# Fitting an antibody to an anti-sigma factor

The target is an anti-sigma regulatory factor (Ser/Thr protein kinase) from Actinoplanes.

Target sequence: MTPEITRDFTRADLPTLRTEVERFGTAQGLVGVALYRFVAAVHELATNAIRHGGGAGHLHLRHSATGLRCRVTDHGPGFPAPGRDLTPPDRHALNGRGLWYVRNVATSLHITSDRSGTSVTVTMPG

Starting antibody Fv, numbered sequentially along each chain: VH: QVQLQESGPGLVAPSQSLSITCTVSGFSLTRAIINWVRQPPGKGLEWLGMILVNGGTRYNSALKSRLSISKDNSKSQVFLKMNSLHTDDTARYYCARTFGNGLSYWGQGTTLTVSS VL: DIVLTQSPASLSASVGETVTITCRASGNVHERLAWYQQKQGKSPQLLVYYAEFLLDGVPSRFSGSGSGTQYSLKINSLQPEDFGSYYCQHNVNGQTTFGGGTKLEIK

Co-folded model of the target and the binder:
Amino acid sequence: MTPEITRDFTRADLPTLRTEVERFGTAQGLVGVALYRFVAAVHELATNAIRHGGGAGHLHLRHSATGLRCRVTDHGPGFPAPGRDLTPPDRHALNGRGLWYVRNVATSLHITSDRSGTSVTVTMPG
Amino acid sequence: QVQLQESGPGLVAPSQSLSITCTVSGFSLTRAIINWVRQPPGKGLEWLGMILVNGGTRYNSALKSRLSISKDNSKSQVFLKMNSLHTDDTARYYCARTFGNGLSYWGQGTTLTVSS
Amino acid sequence: DIVLTQSPASLSASVGETVTITCRASGNVHERLAWYQQKQGKSPQLLVYYAEFLLDGVPSRFSGSGSGTQYSLKINSLQPEDFGSYYCQHNVNGQTTFGGGTKLEIK
Repeated sequence: MTPEITRDFTRADLPTLRTEVERFGTAQGLVGVALYRFVAAVHELATNAIRHGGGAGHLHLRHSATGLRCRVTDHGPGFPAPGRDLTPPDRHALNGRGLWYVRNVATSLHITSDRSGTSVTVTMPG
Repeated sequence: QVQLQESGPGLVAPSQSLSITCTVSGFSLTRAIINWVRQPPGKGLEWLGMILVNGGTRYNSALKSRLSISKDNSKSQVFLKMNSLHTDDTARYYCARTFGNGLSYWGQGTTLTVSS
Repeated sequence: DIVLTQSPASLSASVGETVTITCRASGNVHERLAWYQQKQGKSPQLLVYYAEFLLDGVPSRFSGSGSGTQYSLKINSLQPEDFGSYYCQHNVNGQTTFGGGTKLEIK
């Protein structure tokens, strides 16, 4: 009923996933720069999961009253430091995982990470 | 159609080693994470370990010294090996595919009995 | 390692009742919690993942909730096919652990 995308993905899925995410954003009313930023942010989360998360990830996208919510999870080794929500920024940890762009464009960013993997949850303007 | 099917020896003597094979179809192991879970008769579920898309492994910390998980992507097979079997290792052994943080596709399981 | 304690261990309820099964973790599992149903003689079936999301095809009378160390599975308006065992599961700190299970009997 509520529009959402849930799926597992690997590197081979990235082009198709990008198209699906763009269609989702368009269906939710995003245009222009807002759409571009949304698609780019989700793509960066997905590529981060592939690069650092053991080669696969799980994507959950939904629309909410406060914006577009995106969660990407993986099963990799996690950050070197224990996983926590990054509510105050840790630029060195985010830069080391390629999350710099996402942090700069998202309304909110939460990360939990440990030896079971990393979960990155963002809210984007919608 | 996604399917997983376990096959194993059925009956093994104590102190020997177990080898169970999970054969998958309807998806590629290059795109999936596979877990091993066992269930002793009348008891609950116990996770044994997992093998990631890239071949990395994780094991139940209590059993790690006895376990080895590997796979052959070209044969669509995942292997569980367990050494130094005890009668307590009698159980139904499942392989299962990860979805999110859960296991959404399970095989039917294969029973292992460890008995003298 | 984080232990999951399910309660109750067993319960009986009538068709049409609402029941809640709880899962308490000995440490924070950060919503990395799943729920399963297992009918006798069958493989487990995933119901809920990431604490609250229903797997496609699971009836909407099932719902998951919770955060931190306290999680629940709620079944509204019980049906005869809902009897069986229910398990919670976490995956944190490199481990995947199941709870001890809850047996649900329908009167």

All structures and binding effects here are computed predictions, not measurements.

## The loops facing target H75 and H58

Step 1. The heavy-chain T30S+I33F form is predicted to grip the target far less tightly than the starting design, our initial reference. Heavy-chain T30 only grazes target T10, while heavy-chain I33 rests against target H75. A phenyl ring may be too bulky there, but the variant has no reliable modelled pose, and neither change is tested alone.

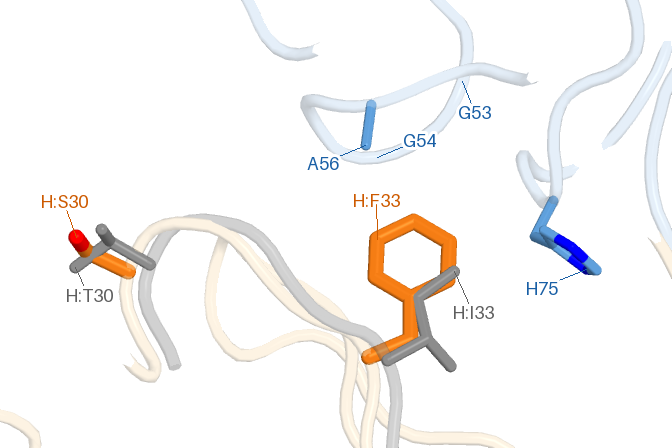
Heavy-chain T30S+I33F near target G54, A56 and H75, with old side chains gray, new ones orange and target residues blue. Only one of the repeated predictions is pictured each time, with dashes for its possible hydrogen bonds; only those that persist from model to model count as bonds in the text.

Step 2. With heavy-chain T98I and light-chain R32G+Y49E introduced, predicted affinity falls sharply. In the reference, heavy-chain T98 meets target H75 and light-chain Y49 meets target H58. Light-chain R32 forms a salt bridge with target D114 and hydrogen-bonds to the target backbone at T112 and G117. Glycine has no side chain to do this, a plausible cost, although the variant cannot be placed with confidence.

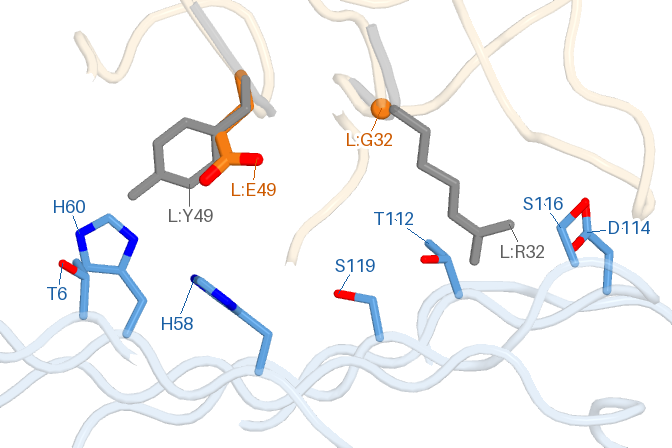
Light-chain R32G+Y49E, overlaid on the reference pose, near target H58, T112 and D114.

Step 3. Heavy-chain F99H with light-chain Y49D+V92T is predicted to benefit binding, and becomes the reference. Heavy-chain H99 keeps a ring against target H58, whereas light-chain D49 gives up its contact there. Light-chain position 92, formerly just brushing the target, now hydrogen-bonds to target S116 through its backbone. Heavy-chain R58 also engages S116, and heavy-chain R97 pairs with target D8. These polar links may outweigh the lost packing.

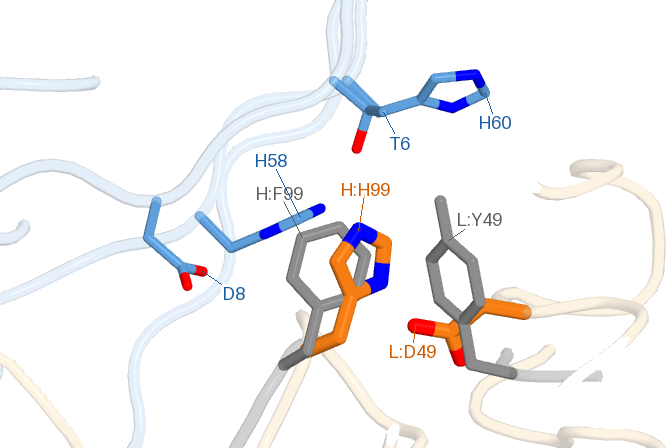
Heavy-chain F99H and light-chain Y49D near target T6, D8, H58 and H60.

## The arginines and their neighbors

Step 4. Heavy-chain I33V+N54L with light-chain R32H yields a binder expected to grip far less firmly than the reference. The shorter heavy-chain V33 nearly loses target H75. Yet heavy-chain L54 and T98 settle against target G54 and H75, respectively, and light-chain H32 trades arginine's glancing contacts for packing on target T112 and S119. The contacts do not readily explain so large a loss.

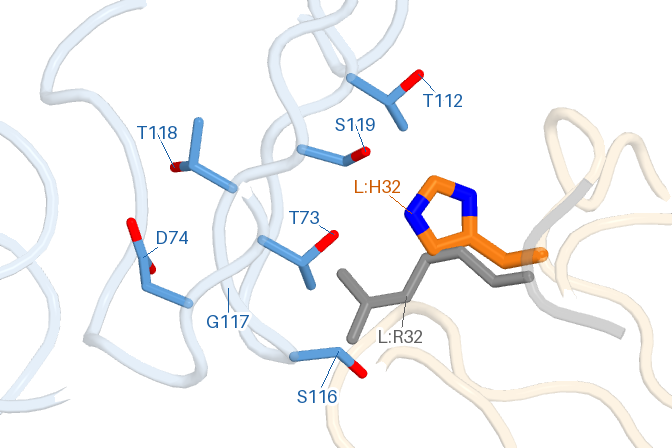
Light-chain R32H near target T73, D74, T112, S116 and S119.

Step 5. The heavy-chain N54T+R58L+R97A form is predicted to hold the target far less tightly. No dependable pose emerges, so we reason from the reference. Heavy-chain N54 hardly reaches target G54, but heavy-chain R58 hydrogen-bonds to the target backbone at H75, G76, R115 and S116, and heavy-chain R97 pairs with target D8. Leucine and alanine side chains offer neither donors nor charge, which probably matters here.

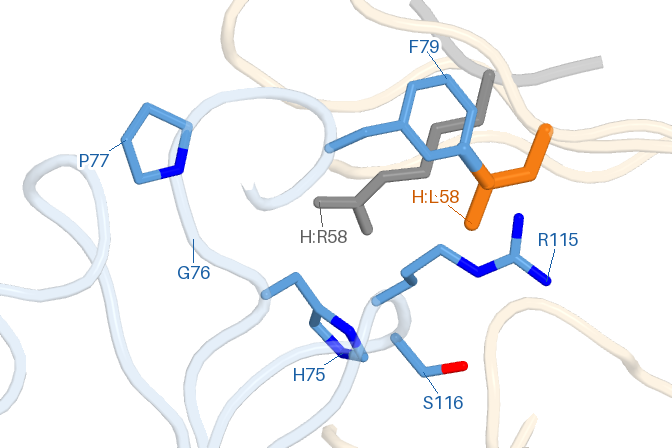
Heavy-chain R58L near target H75, G76, R115 and S116.

Step 6. With heavy-chain R31Y+R58N introduced, computed affinity falls. Heavy-chain Y31 lies against target T10 but lacks arginine's hydrogen bond to it and salt bridge to target D13. Heavy-chain N58 merely skims target R115, and the bonds to the target backbone disappear. Asparagine can donate hydrogen bonds, but seems too short to deliver them here. Heavy-chain V53 also loses its packing on target A56, and light-chain T92 its bond to target S116.

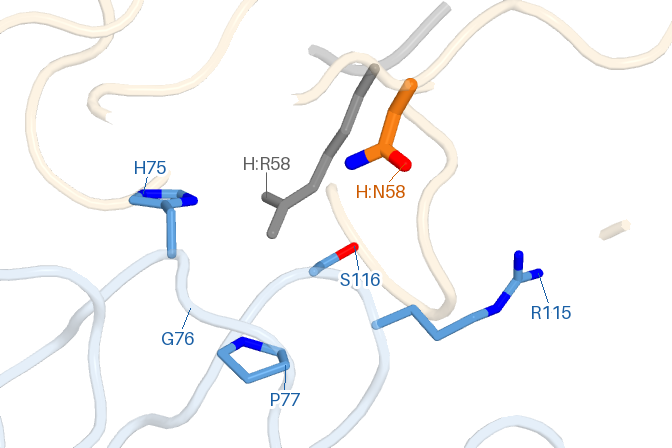
Heavy-chain R58N near target H75, G76, R115 and S116.

## The target's strands and the loop around S116

Step 7. Heavy-chain H99N with light-chain N91L+N93Q is expected to be detrimental to binding. Heavy-chain N99 retains little of the ring's contact with target H58. Light-chain L91 touches target S116 but cannot reproduce asparagine's hydrogen bonds to target H75 and S116. Light-chain Q93 keeps its backbone bonds while losing packing on target D114, and light-chain T92 loses its bond to target S116. Several small losses may add up.

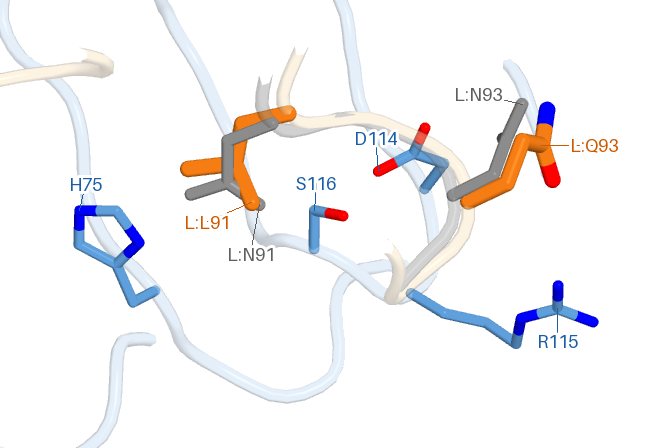
Light-chain N91L+N93Q near target H75, D114, R115 and S116.

Step 8. Light-chain H30G+E52D yields a binder predicted to grip about as firmly, so the reference stays. Glycine gives up most of histidine's contact with target T112. The shorter light-chain D52 keeps the salt bridge to target R69 but loses the one to target R62. Neither lost contact appears essential.

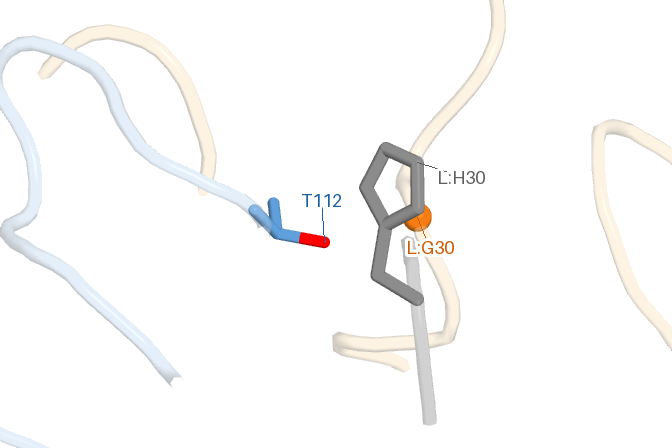
Light-chain H30G beside target T112.

Step 9. The form with heavy-chain R31L and light-chain Y50T is modelled to grip about as tightly, and is not kept. Heavy-chain L31 packs against target T10, giving up polar links to it and to target D13. Light-chain T50 leaves target H58 and T73, stays on R71 and picks up H60. Heavy-chain V53 and R97 lose contacts too, but new ones, including a salt bridge from light-chain E31 to target R71, may compensate.

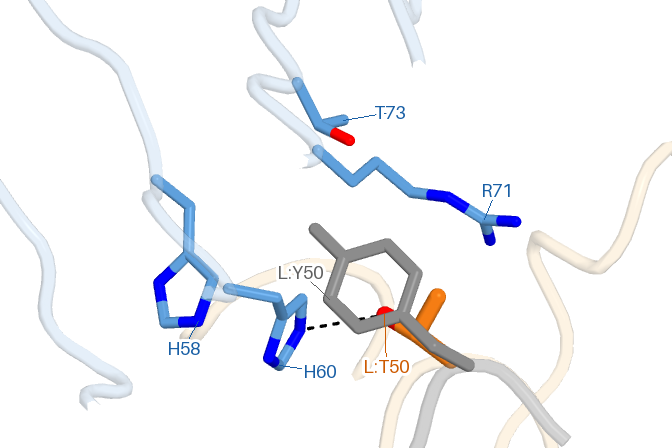
Light-chain Y50T near target H58, H60, R71 and T73.

Step 10. With heavy-chain M50L+R97G+T98I introduced, predicted affinity drops steeply. Heavy-chain I98 makes fuller contact with target H75 than threonine does, but heavy-chain L50 loses a faint contact there, and heavy-chain G97 cannot bridge to target D8. Heavy-chain R58 also loses its bond to target S116. Besides removing a charge, glycine may loosen the base of CDR-H3, though this step cannot isolate that effect.

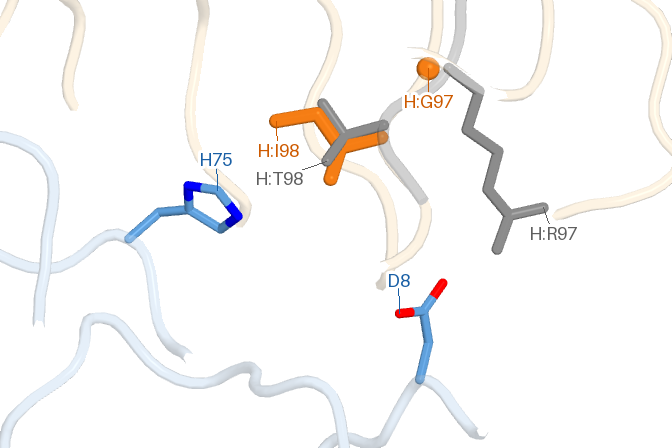
Heavy-chain R97G+T98I near target D8 and H75.

Step 11. Heavy-chain H99S with light-chain Y50E is predicted to be roughly neutral for binding, leaving the reference in place. Serine replaces ring packing on target H58 with a hydrogen bond. Glutamate leaves H58, keeps a hydrogen bond to target T73, and adds packing on target H60 and a salt bridge to target R71. Complementary charges need not bring a net gain, perhaps because both must shed water to pair.

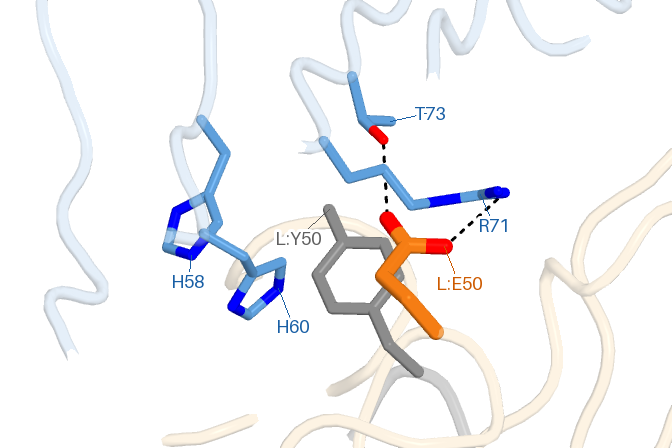
Light-chain Y50E near target H58, H60, R71 and T73.

Step 12. Light-chain R32S+N91T yields a binder expected to grip far less firmly. In the reference, light-chain R32 lightly touches target T73 to H75 and S116 to T118, while light-chain N91 hydrogen-bonds to target H75 and S116. Smaller side chains may fail to span these two stretches, but the variant's pose is too uncertain to tell.

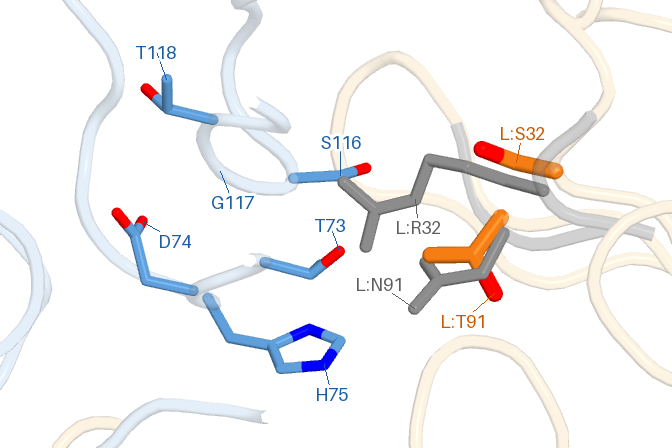
Light-chain R32S+N91T near target T73, H75, S116 and T118.

## Light-chain CDR-L2 and its surroundings

Step 13. The light-chain F53I+N93E form is predicted to grip more tightly, and becomes the reference. Light-chain I53 stays on target H60 while giving up phenylalanine's contacts with target E4 and T6. Light-chain E93 preserves the backbone bonds to target D114, R115 and S116 and adds a salt bridge to R115. That attraction may outweigh repulsion from nearby target D114, although either change could supply the gain.

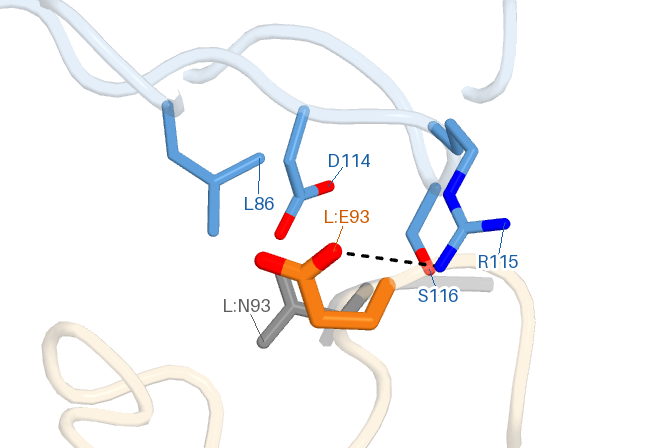
Light-chain N93E near target D114, R115 and S116.

Step 14. With heavy-chain T98I and light-chain D49Y+Y50I introduced, computed affinity rises, and these changes join the reference. Restored light-chain Y49 packs against and hydrogen-bonds to target H58, where aspartate makes no lasting contact. Light-chain I50 keeps target R71 but releases T73. Heavy-chain I98 sits more fully on target H75, and heavy-chain H99 shifts from target H58 to D8 as heavy-chain R97 loses its bridge. Heavy-chain T98I also appears in the large losses of steps 2 and 10, so those probably reflect its companions or its context.

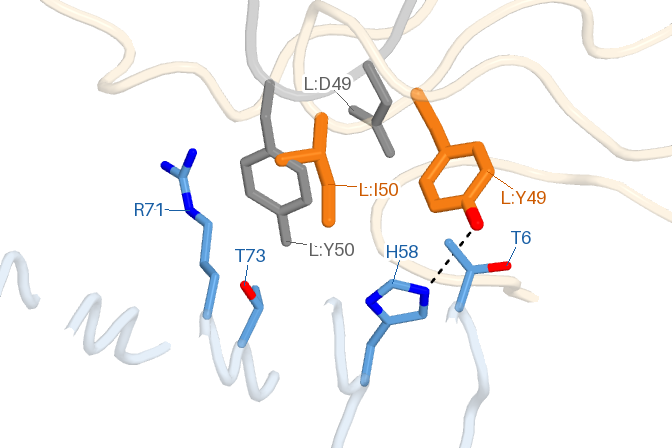
Light-chain D49Y+Y50I near target T6, H58, R71 and T73.

Step 15. Heavy-chain L52Y with light-chain E52Y is predicted to be detrimental to binding. The light-chain tyrosine swaps salt bridges with target R62 and R69 for hydrogen bonds to target R69 and R71. The heavy-chain tyrosine packs against target H75, which leucine only grazes, and bonds to its backbone. Meanwhile heavy-chain R58 loses its bonds to target H75 and G76, suggesting that the new ring competes with it.

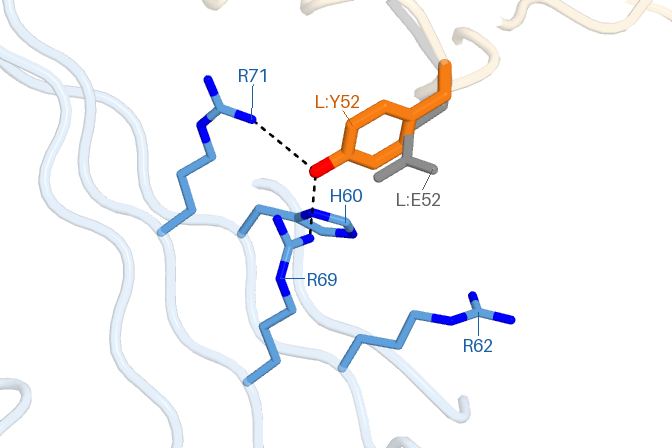
Light-chain E52Y near target H60, R62, R69 and R71.

## The whole interface

The best design is that of step 14, predicted to bind far better than the start and modelled with a confident interface. It carries heavy-chain T98I+F99H and light-chain Y50I+F53I+V92T+N93E.

Final sequence: VH: QVQLQESGPGLVAPSQSLSITCTVSGFSLTRAIINWVRQPPGKGLEWLGMILVNGGTRYNSALKSRLSISKDNSKSQVFLKMNSLHTDDTARYYCARIHGNGLSYWGQGTTLTVSS VL: DIVLTQSPASLSASVGETVTITCRASGNVHERLAWYQQKQGKSPQLLVYIAEILLDGVPSRFSGSGSGTQYSLKINSLQPEDFGSYYCQHNTEGQTTFGGGTKLEIK

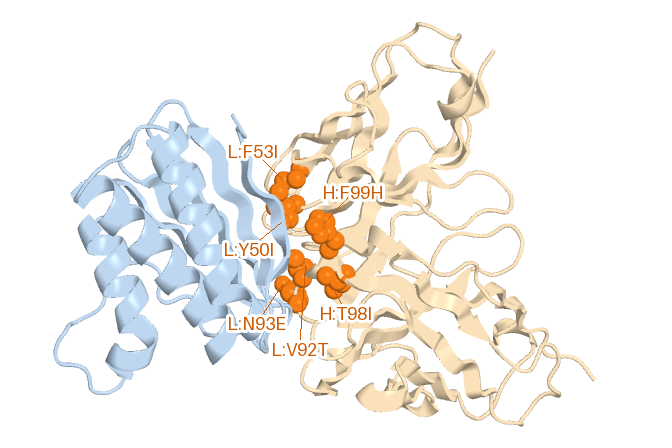
The final complex, with the target pale blue, the binder pale orange and side chains that differ from the start as orange spheres.

The predictions favor hydrogen-bond donors facing target H75 and the D114 to S116 stretch: long arginines at heavy-chain 58 and light-chain 32, and asparagine at light-chain 91. Every step that replaces one fares worse, though always alongside other changes. Light-chain positions 92 to 94 hold that stretch through their backbones, and glutamate suits position 93, although its salt bridge is absent from the final model.

Around this polar center, the models favor isoleucines at heavy-chain 33 and 98 against target H75, heavy-chain H99 by target D8, and light-chain Y49 on target H58. Light-chain I50 and I53 cover target R71 and H60, while acidic light-chain E31 and E52 face the target's R62, R69 and R71. Heavy-chain 31 and light-chain 30 and 50 appear more tolerant.

The predictions argue against shortening the central donors, placing glycine or alanine at heavy-chain 97, neutralizing light-chain 52, or adding aromatic bulk at heavy-chain 33 or 52, though each warning rests on combined changes.